Tuning a minibinder against a Pedobacter DUF4251 protein

The target is a DUF4251 domain-containing protein from Pedobacter.

Target sequence: MKKLILYSFVVFCSACTFKEQDNLSTKTYVDLAGYFKKEALRLKQNKLPIDKMVMVNGKMEEKKVTIANWEKEFDSFISADINKASWRGAFKITKNDNVAIYTSNSDKIPVKKVEVTYQNEKITTIKIFVTNTNDLYTSKDTLSYYPDSLYEIKKIQSIKLMSEKKYQITGKFK

Starting binder: NSPSNFPSEIEILLQIESKAERKIAKLKRELKKTKSSISRKEIKRMISYNKKLLKTAKERRSKLQ

In silico complex, binder last:
Amino acid sequence: MKKLILYSFVVFCSACTFKEQDNLSTKTYVDLAGYFKKEALRLKQNKLPIDKMVMVNGKMEEKKVTIANWEKEFDSFISADINKASWRGAFKITKNDNVAIYTSNSDKIPVKKVEVTYQNEKITTIKIFVTNTNDLYTSKDTLSYYPDSLYEIKKIQSIKLMSEKKYQITGKFK
Amino acid sequence: NSPSNFPSEIEILLQIESKAERKIAKLKRELKKTKSSISRKEIKRMISYNKKLLKTAKERRSKLQ
Repeated sequence: MKKLILYSFVVFCSACTFKEQDNLSTKTYVDLAGYFKKEALRLKQNKLPIDKMVMVNGKMEEKKVTIANWEKEFDSFISADINKASWRGAFKITKNDNVAIYTSNSDKIPVKKVEVTYQNEKITTIKIFVTNTNDLYTSKDTLSYYPDSLYEIKKIQSIKLMSEKKYQITGKFK
Repeated sequence: NSPSNFPSEIEILLQIESKAERKIAKLKRELKKTKSSISRKEIKRMISYNKKLLKTAKERRSKLQ
């Protein structure tokens, strides 16, 4: 079931200010969906252009652009949320110093690893490793986010009847 | 600029369907020209394999729409 939970405690002063905690009772792991939706909102308000590079099988194009919809731009990161009810208990959590690592124990879960690095209680790096496998293709994705520095999506796709395809998006913040 | 610089899953599935259909057509033409019992059996296996891929891709695409 889709969770409508946000980490943002900029509270909407609903009649239930405690509603955030009550409704979000069981976020066992890092809230990637909430974090990136909050980042999308913050970036929408700033409206700063970025340098966006796109590569397909080694052919690269780069442009300075203003992103119209940051939530859509972050769709891969938001979709990698690991707090799905059916995945409760499926991630091993390793916390060491400023790094939290979530590792999947199941071949059926496409998100294999999430690494989150903190500095002064703020996230400085998120790296997500996703493998989607079915009878028709395998996609191995690496998602990287450095707040106010860059976001990056790398995909390697092995598709039946086709040669391997490599894609990369890198968005650099000013 | 469009944020859809990656092919969607639907686009990937359509590409698989197209390639499988073309492969099946080519194999059927090859089968008509082939007399060896062993070779005909192998061509039929390849046709069956590509038909399975085509069916699987169509079913998966239907679930996404």

All structures and outcomes here are computational predictions, not laboratory measurements.

1. The starting binder, our first baseline, receives p.Ile12Thr and p.Thr56Phe. Ile12, in its first helix, rests against target Ile159, and Thr56, in its second, against target Leu136. The variant loses much of its predicted affinity. No reliable bound structure emerges, so contacts cannot explain the loss, though a small polar threonine may be a poor partner for Ile159.

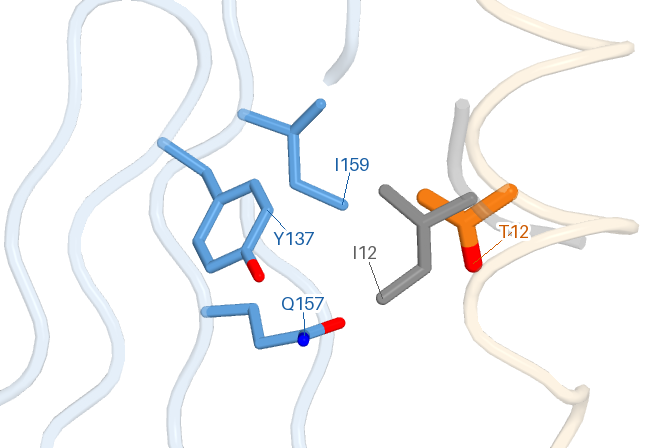
The p.Ile12Thr site near target Tyr137, Gln157 and Ile159, with the old side chain gray, the new one orange and target residues blue. Dashes in these pictures mark polar contacts in a single prediction; the text follows the consensus of the predictions, so the two can differ.

2. The mutations p.Asn1Ser and p.Ala20Val alter a terminal residue that grazes target Lys63 and a first-helix residue that grazes target Leu161. Their predicted effect is to reduce binding sharply. The binder's placement is again uncertain and the cause unclear; valine branches close to the backbone and may suit this helix less than alanine.

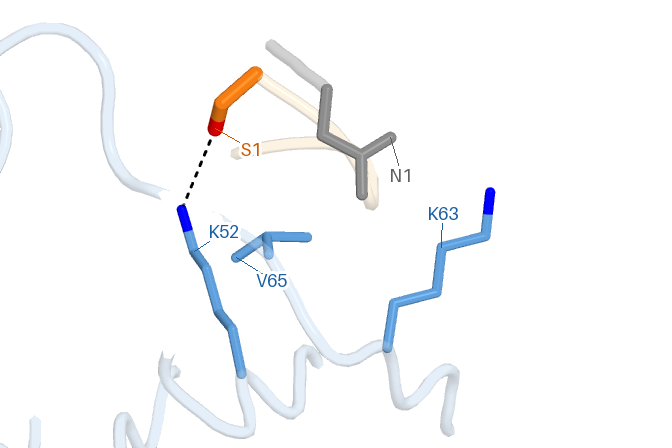
The p.Asn1Ser site with target Lys52, Lys63 and Val65.

3. Next come p.Asn5Tyr and p.Gln15Ala. Asn5, in the binder's opening loop, lies against target Val54, and Gln15, in the first helix, against target Met162. The predicted call is enhanced binding, and both mutations enter the baseline. Tyr5 keeps Val54 and also reaches target Ile169, while Ala15 still meets Met162. An aromatic ring covering two hydrophobic strand residues is a plausible reason, although neither mutation is tested alone.

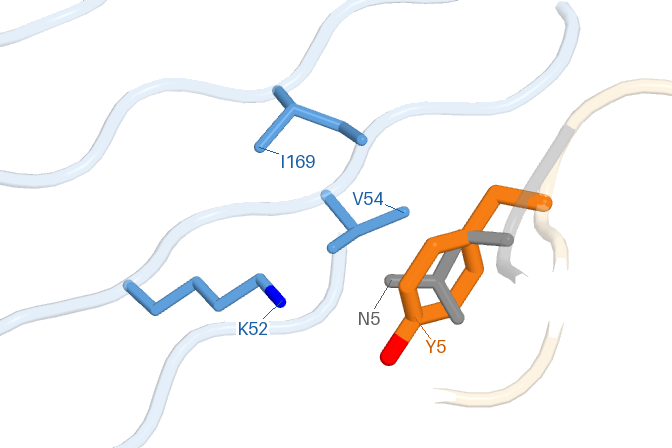
The p.Asn5Tyr site with target Lys52, Val54 and Ile169.

4. In the baseline, Glu9 packs against and hydrogen-bonds to target Tyr137, and Arg60 leans on target Asn134. With p.Glu9Ile and p.Arg60Asn, modelled binding is far inferior. Ile9 only brushes Tyr137, Asn60 only brushes target Leu136, and binder Ile12 loses its own contact with Tyr137. The replacements probably lack the reach to cover this patch.

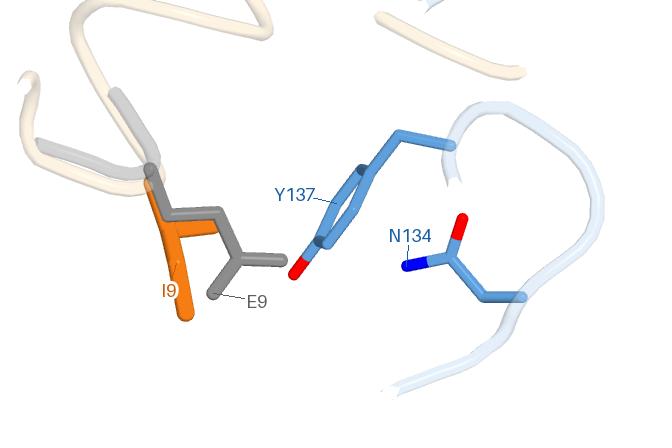
The p.Glu9Ile site with target Asn134 and Tyr137.

5. This variant pairs p.Tyr5Asn, removing the ring from target Val54 and Ile169, with p.Lys19Asp, replacing a first-helix lysine that lies along target Leu161 and Met162. It is expected to lose a great deal of affinity. No dependable complex is predicted. Since the starting binder docks with Asn5, suspicion falls on Asp19, which offers a charge without lysine's long hydrocarbon stem.

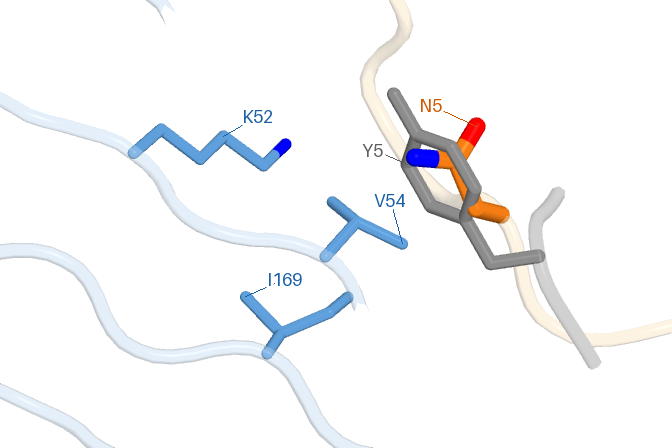
The p.Tyr5Asn site with target Lys52, Val54 and Ile169.

6. Binder Ala15 touches target Met162, and Lys19 touches both that residue and target Leu161. The p.Ala15Ser, p.Lys19Phe variant suffers a large drop in predicted affinity. Ser15 scarcely meets Met162, yet Phe19 keeps both partners and binder Tyr49 gains contact with Leu161. These contacts do not readily explain so large a loss.

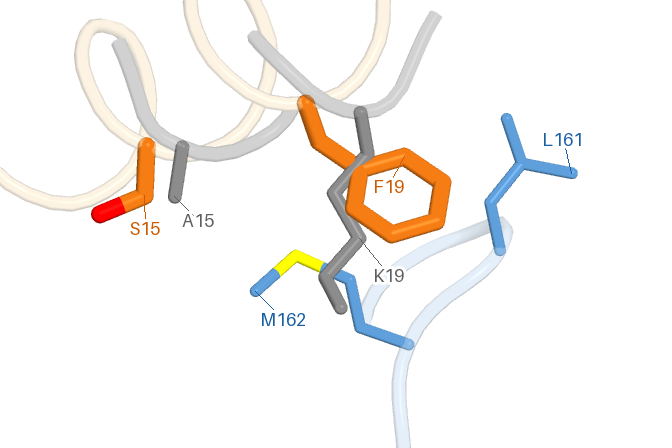
The p.Lys19Phe and p.Ala15Ser sites with target Leu161 and Met162.

7. Here p.Tyr5Asn again removes the ring from target Val54 and Ile169, alongside p.Leu53Met, where the second helix meets target Lys160 and Leu161. The computed effect is to reduce binding. Asn5 retains only Val54, Met53 keeps leucine's partners, and binder Lys19 loses target Met162. Thinner hydrophobic coverage may be responsible. The milder loss than in variant 5 further implicates Asp19 there.

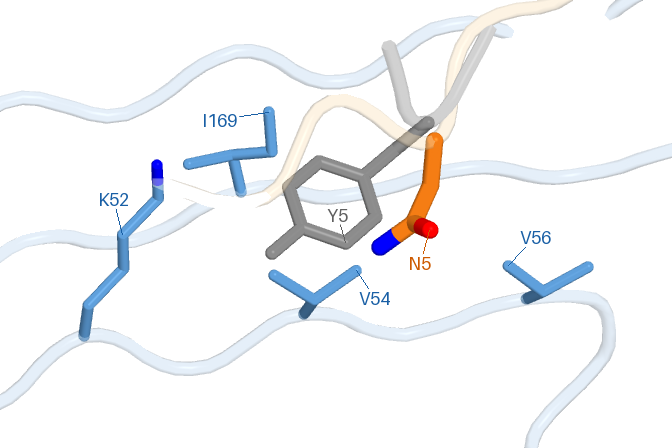
The p.Tyr5Asn site with target Lys52, Val54, Val56 and Ile169.

8. The mutations p.Ile16Val and p.Arg60Glu shorten a first-helix residue seated on target Leu136 and Ile159 and reverse a charge beside target Asn134. The prediction is reduced binding. Val16 only skims target residues Ile159 through Met162, and Glu60 has no stable partner. Looser packing could contribute, as could placing an acid near target Asp135.

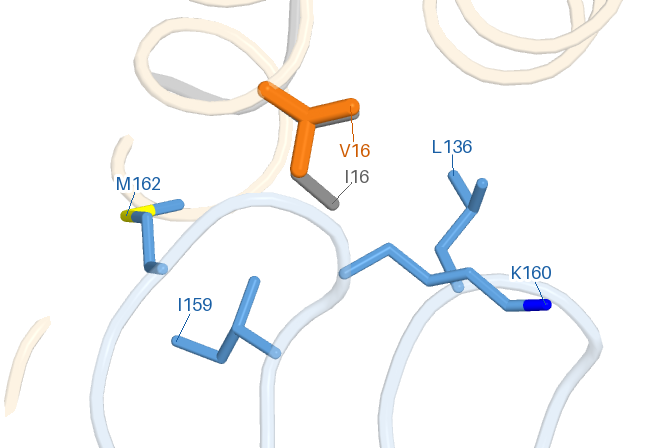
The p.Ile16Val site with target Leu136, Ile159, Lys160 and Met162.

9. Both p.Tyr5Met and p.Phe6Ile remove rings from the opening loop, where Tyr5 covers target Val54 and Ile169, and Phe6 covers target Ile153, Lys155, Tyr167 and Ile169. Against the baseline, predicted binding is inferior. Met5 trades Ile169 for target Val56, and Ile6 no longer reaches Ile153. Broad rings may cover these strands better, but the two effects are not separated.

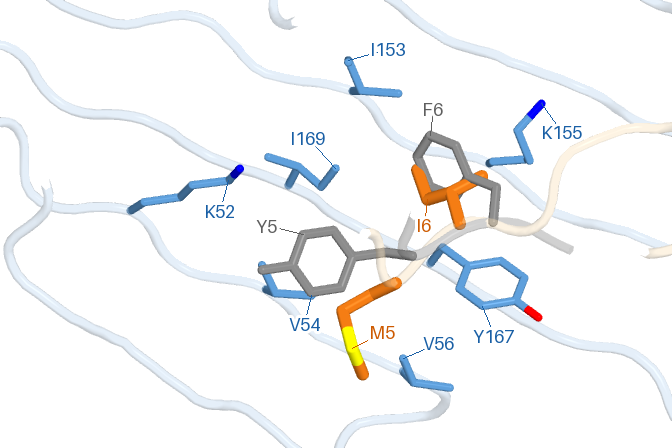
The p.Phe6Ile and p.Tyr5Met sites with target Val54, Val56, Ile153, Lys155, Tyr167 and Ile169.

10. Binder Leu13 grazes target Leu136, and Thr56 packs against it from the other helix. The p.Leu13Tyr, p.Thr56Arg variant is expected to gain affinity, and becomes the baseline. Tyr13 hydrogen-bonds to target Asn134 and packs against target Leu136 and Tyr137. Arg56 keeps Leu136 and forms a salt bridge to target Asp135, and binder Arg60 now makes both of these contacts too. Binder Glu9 loses its hydrogen bond to Tyr137, which is apparently dispensable here. The pair probably succeeds by covering the leucine while satisfying its polar neighbors.

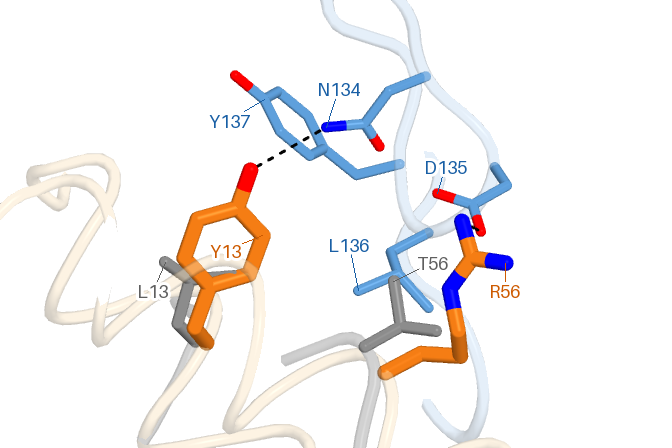
The p.Leu13Tyr and p.Thr56Arg sites with target Asn134, Asp135, Leu136 and Tyr137.

11. Now p.Tyr13Arg replaces the ring contacting target Asn134, Leu136 and Tyr137, while p.Ala57Leu enlarges a second-helix residue just within reach of Leu136. The variant loses much of its modelled affinity. With no trustworthy docking to inspect, lost ring packing and crowding by leucine both remain conjectures.

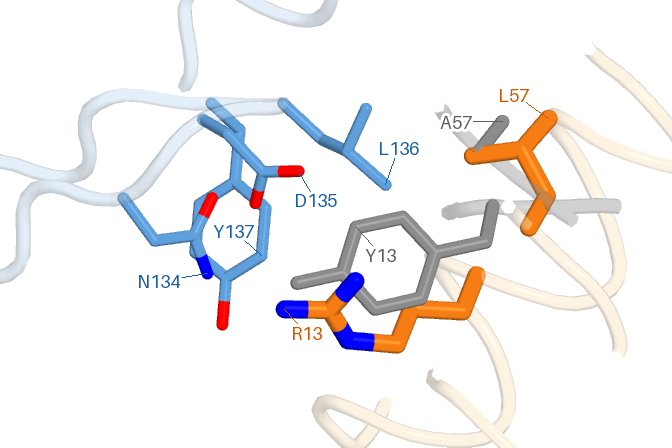
The p.Tyr13Arg and p.Ala57Leu sites with target Asn134, Asp135, Leu136 and Tyr137.

12. This variant combines p.Ile16Val, at the contact with target Leu136 and Ile159, and p.Lys35Phe, at a loop residue with no stable partner. The predicted effect is essentially nothing, and the baseline stands. Val16 again only skims target Ile159 through Met162, and Phe35 finds no lasting contact. Valine thus seems tolerable, pointing toward Glu60 in variant 8, although the baseline has since changed.

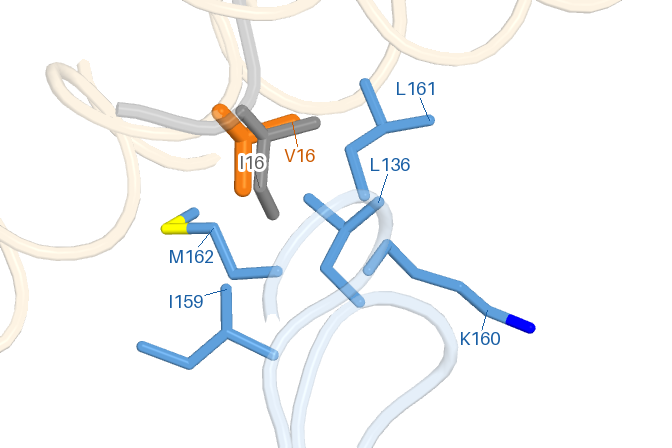
The p.Ile16Val site with target Leu136, Ile159, Lys160, Leu161 and Met162.

13. The mutations p.Ser4Glu, in the opening loop, and p.Lys26Arg, in the first helix, change residues that make no steady contact with the target. The predicted call is no real change, so neither is kept. Glu4 forms a salt bridge with target Lys72, while Arg26 stays unengaged. A peripheral charge pair may gain little because water competes for both partners.

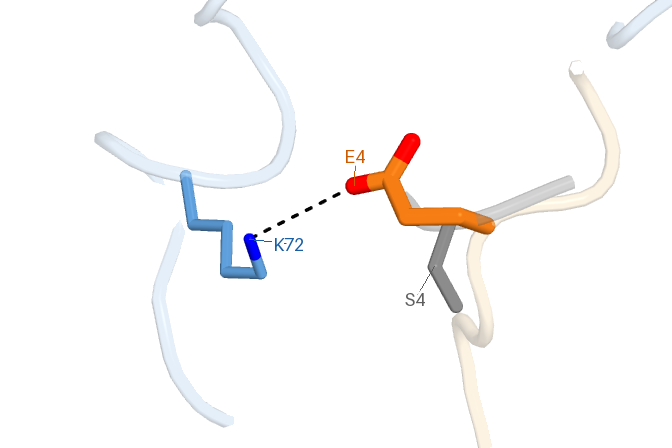
The p.Ser4Glu site with target Lys72.

14. Binder Phe6 spans target Ile153, Lys155, Tyr167 and Ile169, while Asn50, in the second helix, grazes target Leu161. With p.Phe6Ile and p.Asn50Thr, computed binding is about level with the baseline, which stays. Ile6 gives up Ile153, binder Tyr5 loses Ile169, and Thr50 still grazes Leu161. A nonaromatic hydrophobe appears adequate at position 6, suggesting that Met5, or the combination, matters in variant 9.

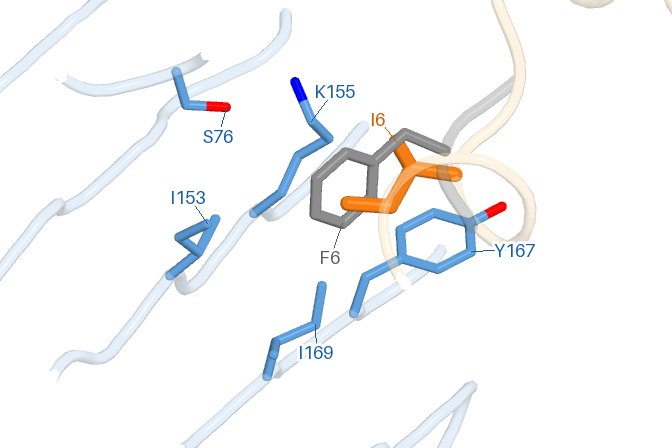
The p.Phe6Ile site with target Ile153, Lys155, Tyr167 and Ile169.

15. Next, p.Ile12Trp enlarges the residue against target Tyr137 and Ile159, and p.Lys19Val shortens the one along target Leu161 and Met162. The variant is expected to lose affinity heavily. Trp12 keeps its partners and adds packing and a hydrogen bond with target Gln157, but Val19 loses Met162. Short reach at position 19 or excess bulk at 12 may outweigh the new contacts.

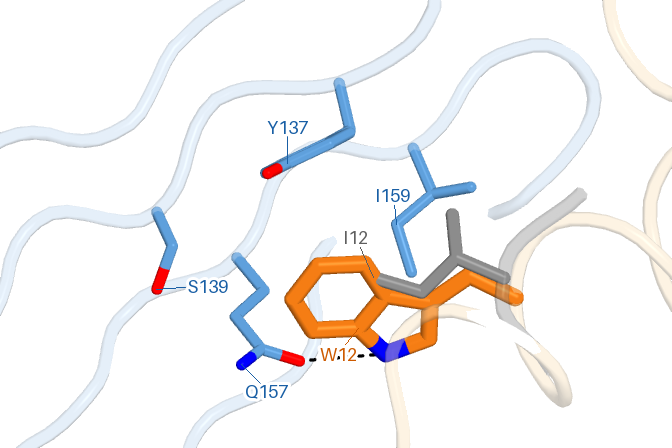
The p.Ile12Trp site with target Tyr137, Ser139, Gln157 and Ile159.

16. In the baseline, Asn1 brushes target Ala68 and Ala20 brushes target Leu161. The p.Asn1Asp, p.Ala20Ile variant shows a steep fall in predicted affinity. Both new residues remain marginal, with Asp1 also grazing target Lys52. Binder Glu9 regains its hydrogen bond to target Tyr137, but binder Leu53 loses Leu161 and Arg56 loses target Leu136. Bulk at position 20 may displace the second helix, which would fit variant 2, though both variants also change Asn1.

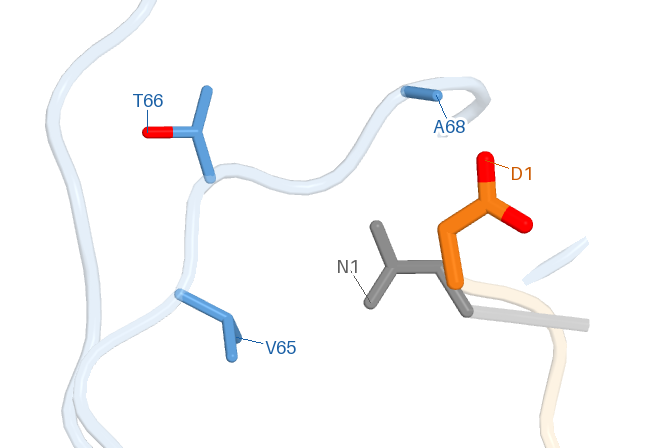
The p.Asn1Asp site with target Val65, Thr66 and Ala68.

17. The mutations p.Glu9Arg and p.Ile16Arg replace residues that rest on target Tyr137 and on target Leu136 and Ile159, respectively. Their predicted effect is to reduce binding greatly. No convincing bound arrangement results. Burying a charge against two hydrophobic side chains is a likely cost of Arg16, but Arg9 may contribute.

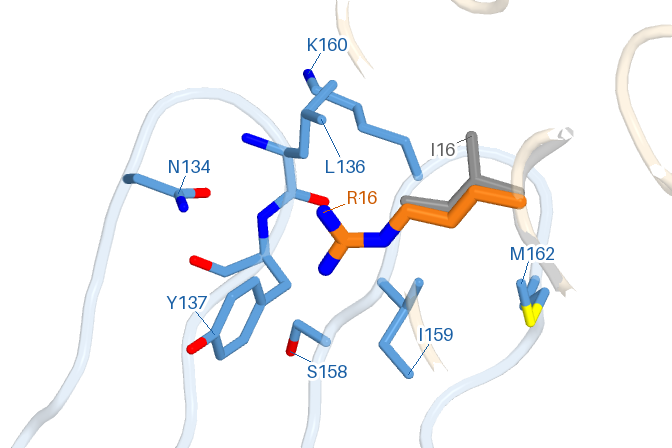
The p.Ile16Arg variant overlaid on the baseline's pose, with target Leu136, Tyr137, Ile159, Lys160 and Met162.

The best design is variant 10, carrying p.Asn5Tyr, p.Leu13Tyr, p.Gln15Ala and p.Thr56Arg. Its interface is confidently modelled, and its predicted binding is far better than the starting binder's.

Final binder: NSPSYFPSEIEIYLAIESKAERKIAKLKRELKKTKSSISRKEIKRMISYNKKLLKRAKERRSKLQ

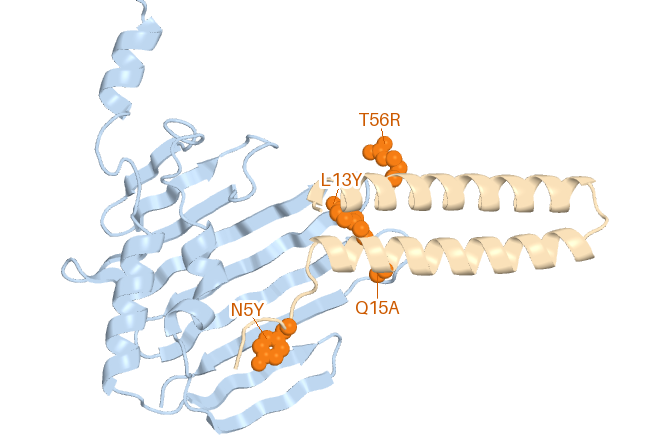
The whole final complex, with the target pale blue, the binder pale orange and side chains that differ from the start as orange spheres.

On the target's strands, the predictions favor hydrophobic cover from the binder's opening loop: Tyr5 over target Lys52, Val54 and Ile169, phenylalanine or isoleucine at position 6, and Pro7 against target Tyr167. Around target Ile159, they favor Ile12 and isoleucine or valine at 16. Target Leu161 and Met162 are served by the long stem of binder Lys19, flanked by Ala15 and Leu53. The target loop from Asn134 to Leu136 suits side chains that both pack and make polar bonds: Tyr13 for Asn134, and Arg56 and Arg60 for Asp135, with Glu9 resting on the adjoining target Tyr137.

Because mutations come in pairs, the warnings are tentative. The predictions disfavor charge at binder position 16, much smaller or larger residues at 12, larger ones at 20 and 57, and replacing Glu9, Lys19 or Arg60. They also show no clear reward for an extra salt bridge at the rim.